# Reshaping an antibody Fv against a peptidylprolyl isomerase

The target is a peptidylprolyl isomerase: MSLQIEVTQKGNGDREAKAGDNVSVHYRGALASNGEKFDASHDRSKPLAFKLGAGQAIQGWDQGISGMVVGEKRKLTIPPSLGYGNQKVGPIPAGSILGTNQTVIPV

The starting Fv, with heavy (HC) and light (LC) chains each numbered sequentially: VH: QVQLKESGPGLVAPSQSLSITCTVSGFSLTSYYVHWVRQPPGKGLEWLGVIYSGGGTDYNSALMSRLSINRDNSKSQVFLKLNSLQTDDTAIYYCARMDKLFTASEGYWGQGTLVTVSA VL: DIQMTQSPASLSASVGETVTITCRASENVMFLLAWYQHKQGKSPQLLVYNISILAEGVPSRFSGSGSGTQFSLKINSLQPEDFGSYYCQHGYRSPYTFGGGTKLEIK

Computed backbone of the complex, before any changes:
Amino acid sequence: MSLQIEVTQKGNGDREAKAGDNVSVHYRGALASNGEKFDASHDRSKPLAFKLGAGQAIQGWDQGISGMVVGEKRKLTIPPSLGYGNQKVGPIPAGSILGTNQTVIPV
Amino acid sequence: QVQLKESGPGLVAPSQSLSITCTVSGFSLTSYYVHWVRQPPGKGLEWLGVIYSGGGTDYNSALMSRLSINRDNSKSQVFLKLNSLQTDDTAIYYCARMDKLFTASEGYWGQGTLVTVSA
Amino acid sequence: DIQMTQSPASLSASVGETVTITCRASENVMFLLAWYQHKQGKSPQLLVYNISILAEGVPSRFSGSGSGTQFSLKINSLQPEDFGSYYCQHGYRSPYTFGGGTKLEIK
């Protein structure tokens, strides 16, 4: 299966996130198989900031966040090859398909 | 304010069990992971285990036959139990809020509690 | 288990110098690499997570870099408060082992 990208809310403005940009996101991550949450930035009341395309996050994020504008929300369905592969990482079982929802916010 | 505090027995004899309580405040155990880490005298940090926000656990493979982590969410407490103590289990024991996947930027640790295993 | 090998084990430097501490993982740990500072009599403190993202409140003279199996922590323009021990830790696969540590001392 390939990365699936669904825009769930239109963003504001015209500047798209691209590789090399520092981006700031609020997100929720869950297992696609059962909907069980494994992480959320809102639980910490703090967005995650990282450099897009720099391997500071899973490949599904580097690919799936590319092109987002501020305020846009996307749901990503991330195959294991673009996530954590066949390796259990924390509470995430080996071979998991990940469902993530994120929005880009102003830095 | 986010705080974690360990409470342990201080001195314990070999072959007995160690119980340490981590009492947390300022956050919900169902929203964060709590890790246990120890430091033996003159040595580095040793990861012991974690309880995830959903209640699942993972343990240091060298200790997993003797180690368990449990919690009581309503009391905001996490419990470490280490059975069949040996003298090399002497260490400062820490509980910490350290999210490995998407770590909290502040990283919160308890002050640590010394446990000495001696006859 | 993934072994984390830090070097050097100890390092002497003067205030104002720049130092680099390295960490080598026995397996690819992706981006799941953090650095901690541990001063005697205190609890450890998170400095860097996801290879290069500074934790809240950490001065910009700290920086992390690397990928996969090789990682570095760089401290520019050392200050008196920077002396102490430093540990890397991976978060890829349980057990989430620490490196052996690097003791940074005043020359």

Every structure and outcome here reflects a prediction model's view of the interface, not a lab result.

## Round 1

The binder is altered by HC D99E, LC L32E and LC Y49L, and its predicted grip loosens sharply. HC E99 only grazes target R44, as the aspartate did. LC E32 gives up light contact with target Y84 and V89, and LC L49 loses target L48. Neighbouring contacts shift too, with LC F31 leaving target I58. A charge beside a largely nonpolar patch may be costly, though no substitution is isolated.

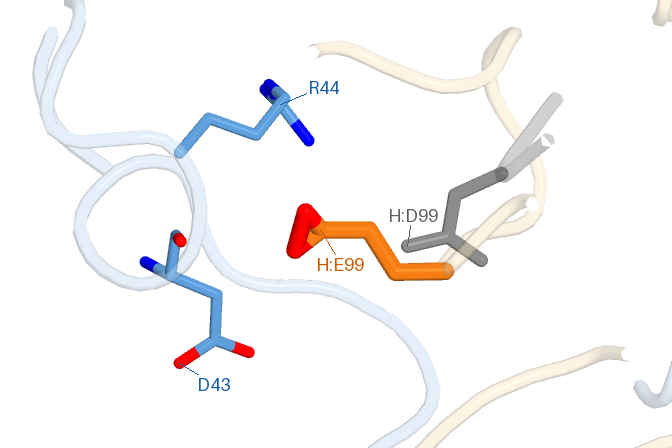
HC D99E is shown near target D43 and R44, with the old binder overlaid on the new pose (old side chain gray, new orange, target blue). These views use one predicted model apiece and draw its polar contacts as dashes; the text counts only contacts that most of the models share.

## Round 2

LC F31T, LC E56Y and LC Y92Q greatly weaken predicted affinity. No reliable pose emerges, so only the old contacts can be read: LC F31 against target Q56, A57, I58 and Y84, LC E56 paired with target K46, and LC Y92 on target Q87 and V89. Removing both aromatic rings plausibly strips away too much packing surface.

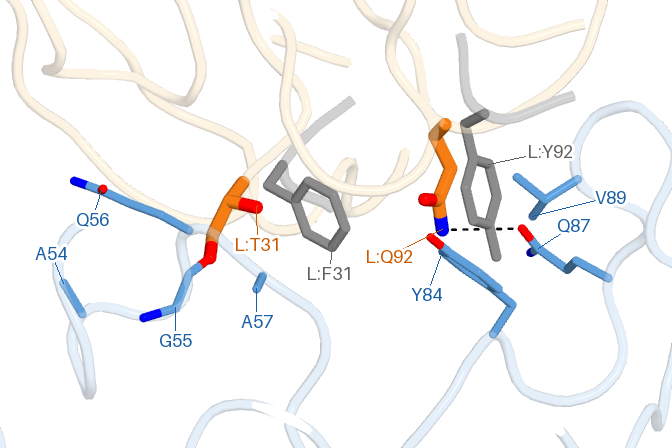
LC F31T and LC Y92Q are shown with target Q56, A57, Y84, Q87 and V89.

## Round 3

Here is the call for HC Y32R, HC D99F and LC Y92H: predicted binding is far down. HC Y32 hydrogen-bonded to the backbone of target D43 and leaned on R44, whereas arginine merely brushes D43. HC F99 finds no stable partner, LC H92 makes only faint contact, and LC F31 loses target I58 and Y84. Adding positive charge while removing an acid near target R44 may contribute. The starting design remains the best so far.

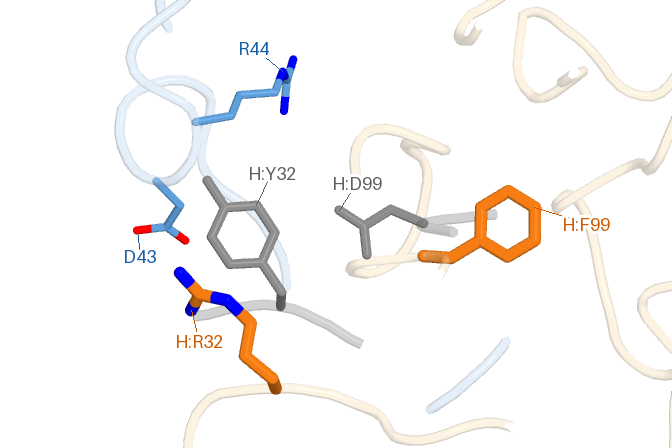
HC Y32R and HC D99F are shown with target D43 and R44.

## Round 4

With HC L101P and LC Y96R, the binder is predicted to bind more readily. HC L101 lay against target V89, P91 and I92; proline sits against F38 and I92, and its backbone hydrogen-bonds to target Y84. LC R96 loses the tyrosine's hydrogen bond to the target G90 backbone. Proline may hold CDR-H3 in a useful shape, but the credit belongs to the pair. Both substitutions carry forward.

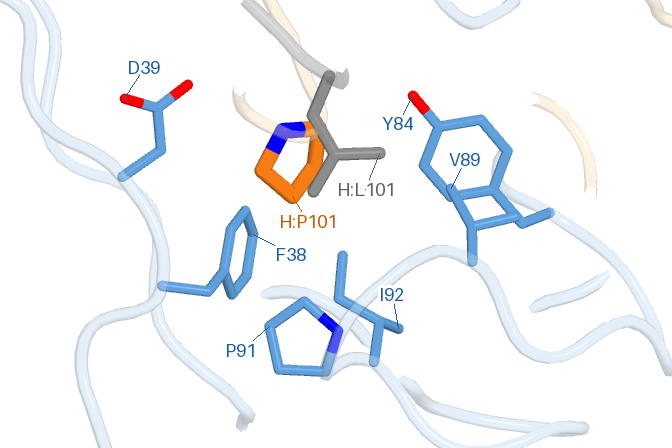
HC L101P is shown among target F38, Y84, V89, P91 and I92.

## Round 5

The binder takes on LC F31L, LC E56D and LC Y92L, and its modelled grip is much looser. LC L31 keeps target Q56 but trades A57, I58 and Y84 for L48 and F50. LC D56 preserves the salt bridge to target K46, while LC L92 moves from target Q87 to Y84 and V89. HC P101 also loses its hydrogen bond to target Y84, suggesting that the interface settles into a poorer fit.

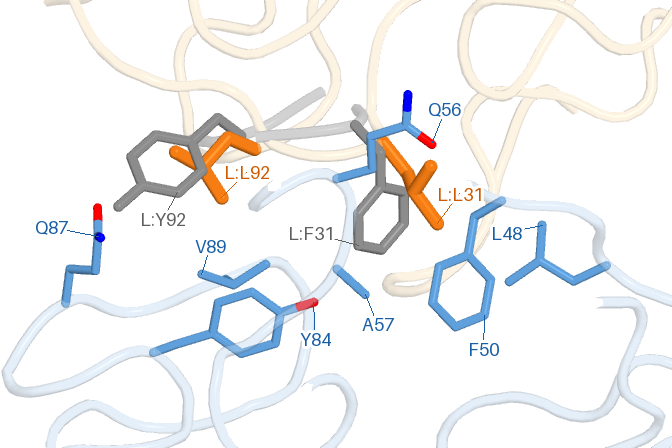
LC F31L and LC Y92L are shown with target L48, F50, Q56, Y84 and V89, the old binder overlaid on the new pose.

## Round 6

HC F102L and LC Y49A leave predicted affinity about as it is. Leucine retains the phenylalanine's contacts with target Y27, F38, I58 and W61 and its backbone hydrogen bond to D39, but not Y84 or T100. LC Y49 was by now only skimming target L48. This hydrophobic pocket apparently accepts a nonaromatic occupant. Neither substitution is kept.

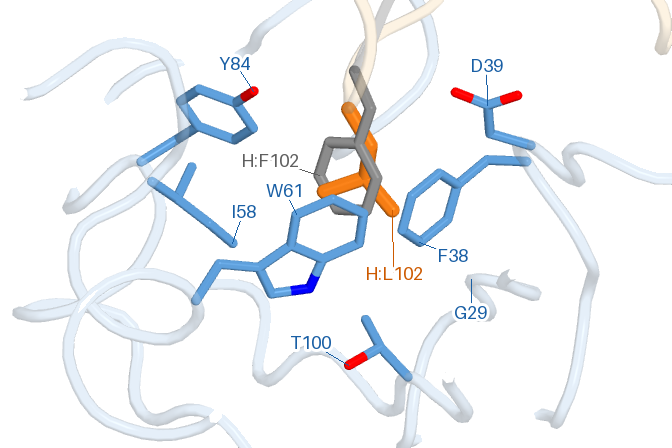
HC F102L is shown among target F38, D39, I58, W61 and Y84.

## Round 7

The call for HC M98G, HC K100G and HC F102M is that predicted binding is up. HC position 98 has no lasting contact either way. HC G100 gives up the lysine's salt bridge to target D43, and HC M102 keeps only target Y27, I58 and W61. Meanwhile HC D99 gains contact with target R44, and HC P101 with target D39.

The contacts alone hardly explain the gain. Perhaps the glycines let the loop relax around a flexible methionine. All three substitutions join the best design so far.

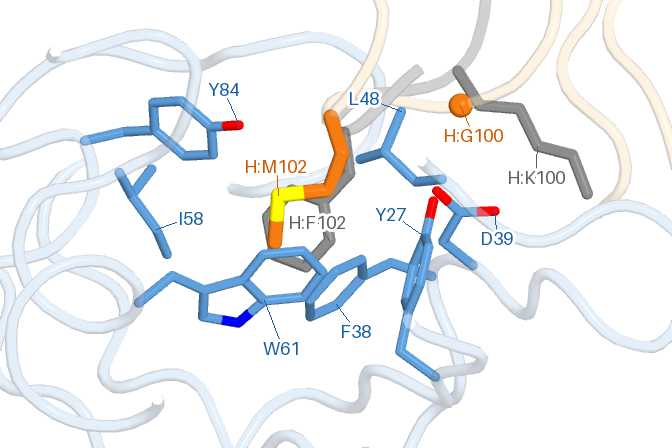
HC F102M and HC K100G are shown with target Y27, F38, D39, I58 and W61.

## Round 8

Given HC Y52D, HC P101T and LC E56S, the binder is expected to bind far less readily. Its placement is too uncertain to assign new contacts. Previously HC Y52 covered target G90 and P91, HC P101 met target F38, D39 and I92, and LC E56 scarcely reached target K46. Putting a charge by the glycine-proline stretch and losing the binder proline's rigidity are both plausible costs.

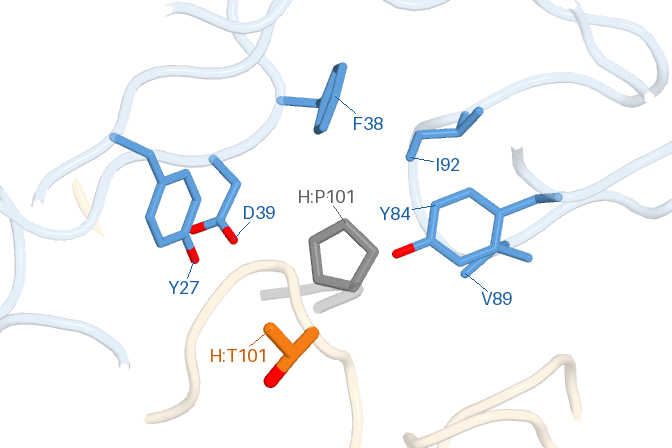
HC P101T is shown with target F38, D39, Y84 and I92.

## Round 9

The binder is altered by LC E56Y alone, and its predicted grip stays about as it was. The glutamate's marginal contact with target K46 disappears, and tyrosine finds no replacement. That charge pair seems to contribute little in this design. The glutamate stays.

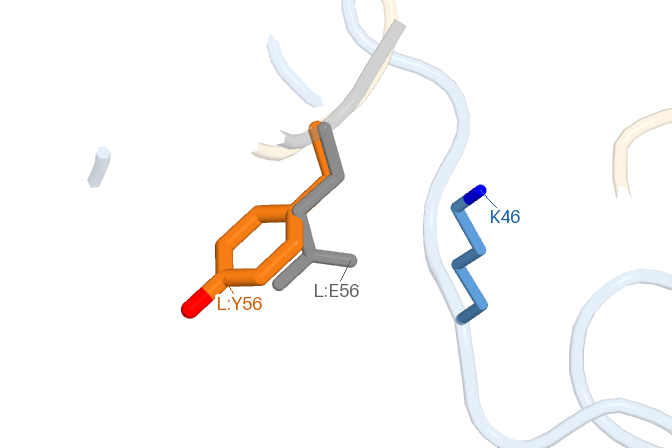
LC E56Y is shown with target K46.

## Round 10

HC Y52L, HC P101I and LC I53M weaken computed affinity. HC L52 still covers target G90 and P91. HC I101 adds packing against target Y84 and V89, but its backbone hydrogen bond switches from Y84 to D39. LC M53 adds target A49 to F50 and Q56. Elsewhere, HC M102 loses target I58 and HC Y33 loses target P91, so the new contacts may come at the expense of the loop's seating.

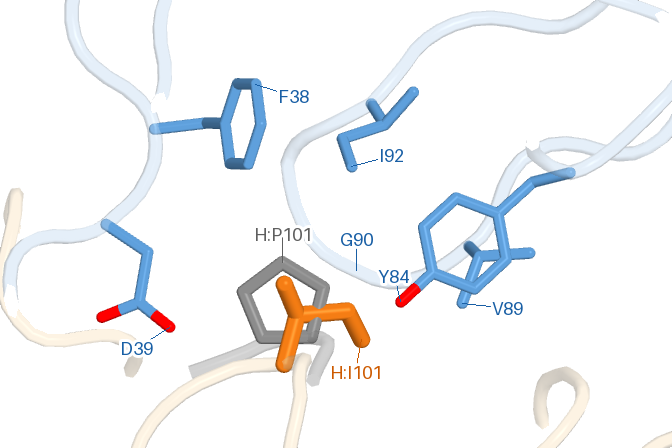
HC P101I is shown among target F38, D39, Y84, V89 and I92.

## Round 11

For HC M102H and LC F31A, the call is that predicted binding is sharply down. Histidine keeps target Y27 and W61 and hydrogen-bonds to Y84, but loses I58. Alanine reaches only target Q56, letting go of A57, I58 and Y84. Both positions thus abandon target I58, and one new hydrogen bond probably cannot repay the lost hydrophobic burial.

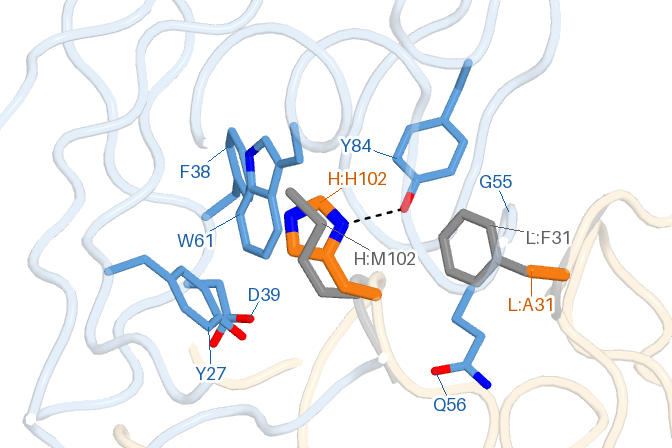
HC M102H and LC F31A are shown with target Y27, Q56, W61 and Y84.

## Round 12

With LC Y92H, the binder is predicted to bind much as before. Histidine holds target Q87 but releases V89, while LC L32 picks up target Y84 and V89, possibly compensating. This tolerance hints that the HC substitutions drove the loss in round 3, although the background differs. The tyrosine is retained.

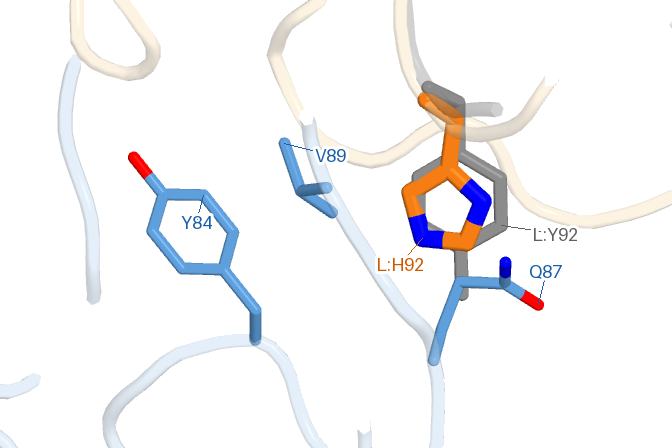
LC Y92H is shown with target Y84, Q87 and V89.

## Round 13

The binder receives HC Y52T, HC P101V and LC Y92I, and its modelled grip loosens greatly. Threonine no longer reaches target G90 and P91. Valine keeps the backbone hydrogen bond to target Y84 and trades D39 for V89, while isoleucine retains target Q87 and V89. HC M102 again loses target I58. The vacated glycine-proline stretch and a shifted CDR-H3 are both reasonable suspects.

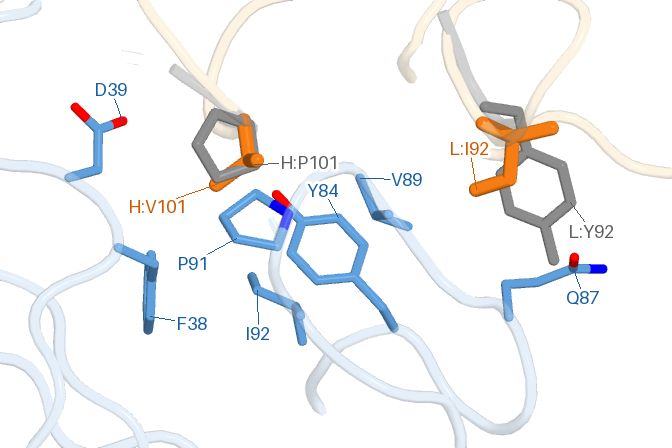
HC P101V and LC Y92I are shown with target F38, Y84, Q87, V89 and I92.

## Round 14

LC F31L by itself weakens predicted affinity. Leucine still touches target A57 and I58 but loses Q56 and Y84. Here the position is isolated, and hydrophobicity alone appears insufficient: the broad phenyl ring probably spans a patch that leucine cannot. The phenylalanine stays.

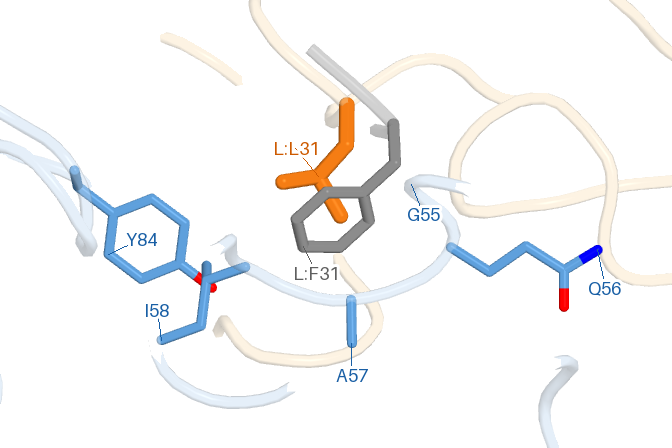
LC F31L is shown with target Q56, A57, I58 and Y84.

## Round 15

Here is the call for HC Y33N: predicted binding is roughly flat. Asparagine drops the tyrosine's contact with target P91, but HC P101 now reaches that residue, which may offset the loss. The substitution is not carried forward.

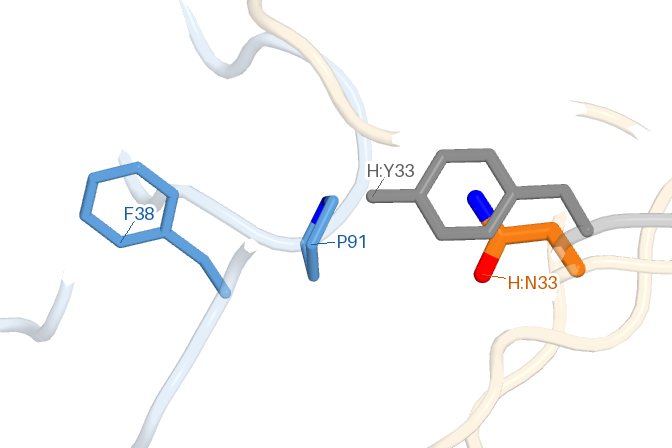
HC Y33N is shown with target F38 and P91.

## Round 16

With HC Y32T, the binder is predicted to bind more readily. The tyrosine rested against target R44; threonine makes no persistent contact, while neighbouring HC S31 gains target D43. That same contact also appears in variants that do not improve, so it is an incomplete explanation. A smaller side chain may simply let CDR-H1 sit more comfortably. The substitution is kept.

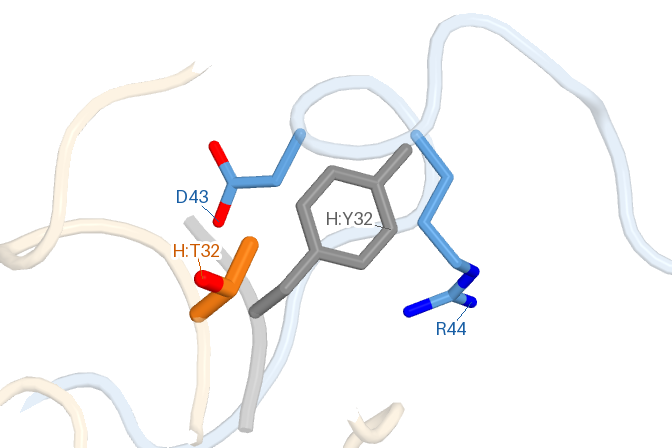
HC Y32T is shown with target D43 and R44.

## The final design

The best design overall carries HC Y32T, M98G, K100G, L101P and F102M, plus LC Y96R. It is predicted to bind far better than the start, and its interface is modelled with confidence.

Final sequence: VH: QVQLKESGPGLVAPSQSLSITCTVSGFSLTSTYVHWVRQPPGKGLEWLGVIYSGGGTDYNSALMSRLSINRDNSKSQVFLKLNSLQTDDTAIYYCARGDGPMTASEGYWGQGTLVTVSA VL: DIQMTQSPASLSASVGETVTITCRASENVMFLLAWYQHKQGKSPQLLVYNISILAEGVPSRFSGSGSGTQFSLKINSLQPEDFGSYYCQHGYRSPRTFGGGTKLEIK

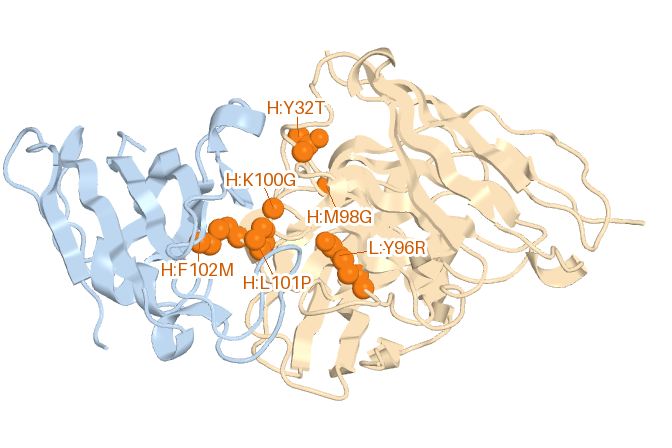
The whole final complex is shown with the target pale blue, the binder pale orange and side chains that differ from the start as orange spheres.

## What this target wants

The predictions favor a nonpolar side chain at HC 102, in the pocket lined by target Y27, I58 and W61. Methionine, phenylalanine and leucine all appear to fit. Beside it they favor proline at HC 101, against target F38 and I92 with a backbone hydrogen bond to Y84, and glycines at HC 98 and 100. These CDR-H3 preferences all come from combined substitutions.

Single substitutions give firmer support to phenylalanine over leucine at LC 31, spanning target Q56, A57, I58 and Y84, and to threonine over tyrosine at HC 32. Tyrosine at HC 52, over target G90 and P91, looks worth keeping, though it is never changed alone. HC 33, LC 56 and LC 92 each tolerate the single replacement tried.

The predictions argue against shrinking LC 31 and, more tentatively, against replacing HC P101, making HC 102 polar, or placing acids at LC 32 or HC 52. Several weaker designs lose a contact with target I58, and added contacts elsewhere do not rescue their predicted binding.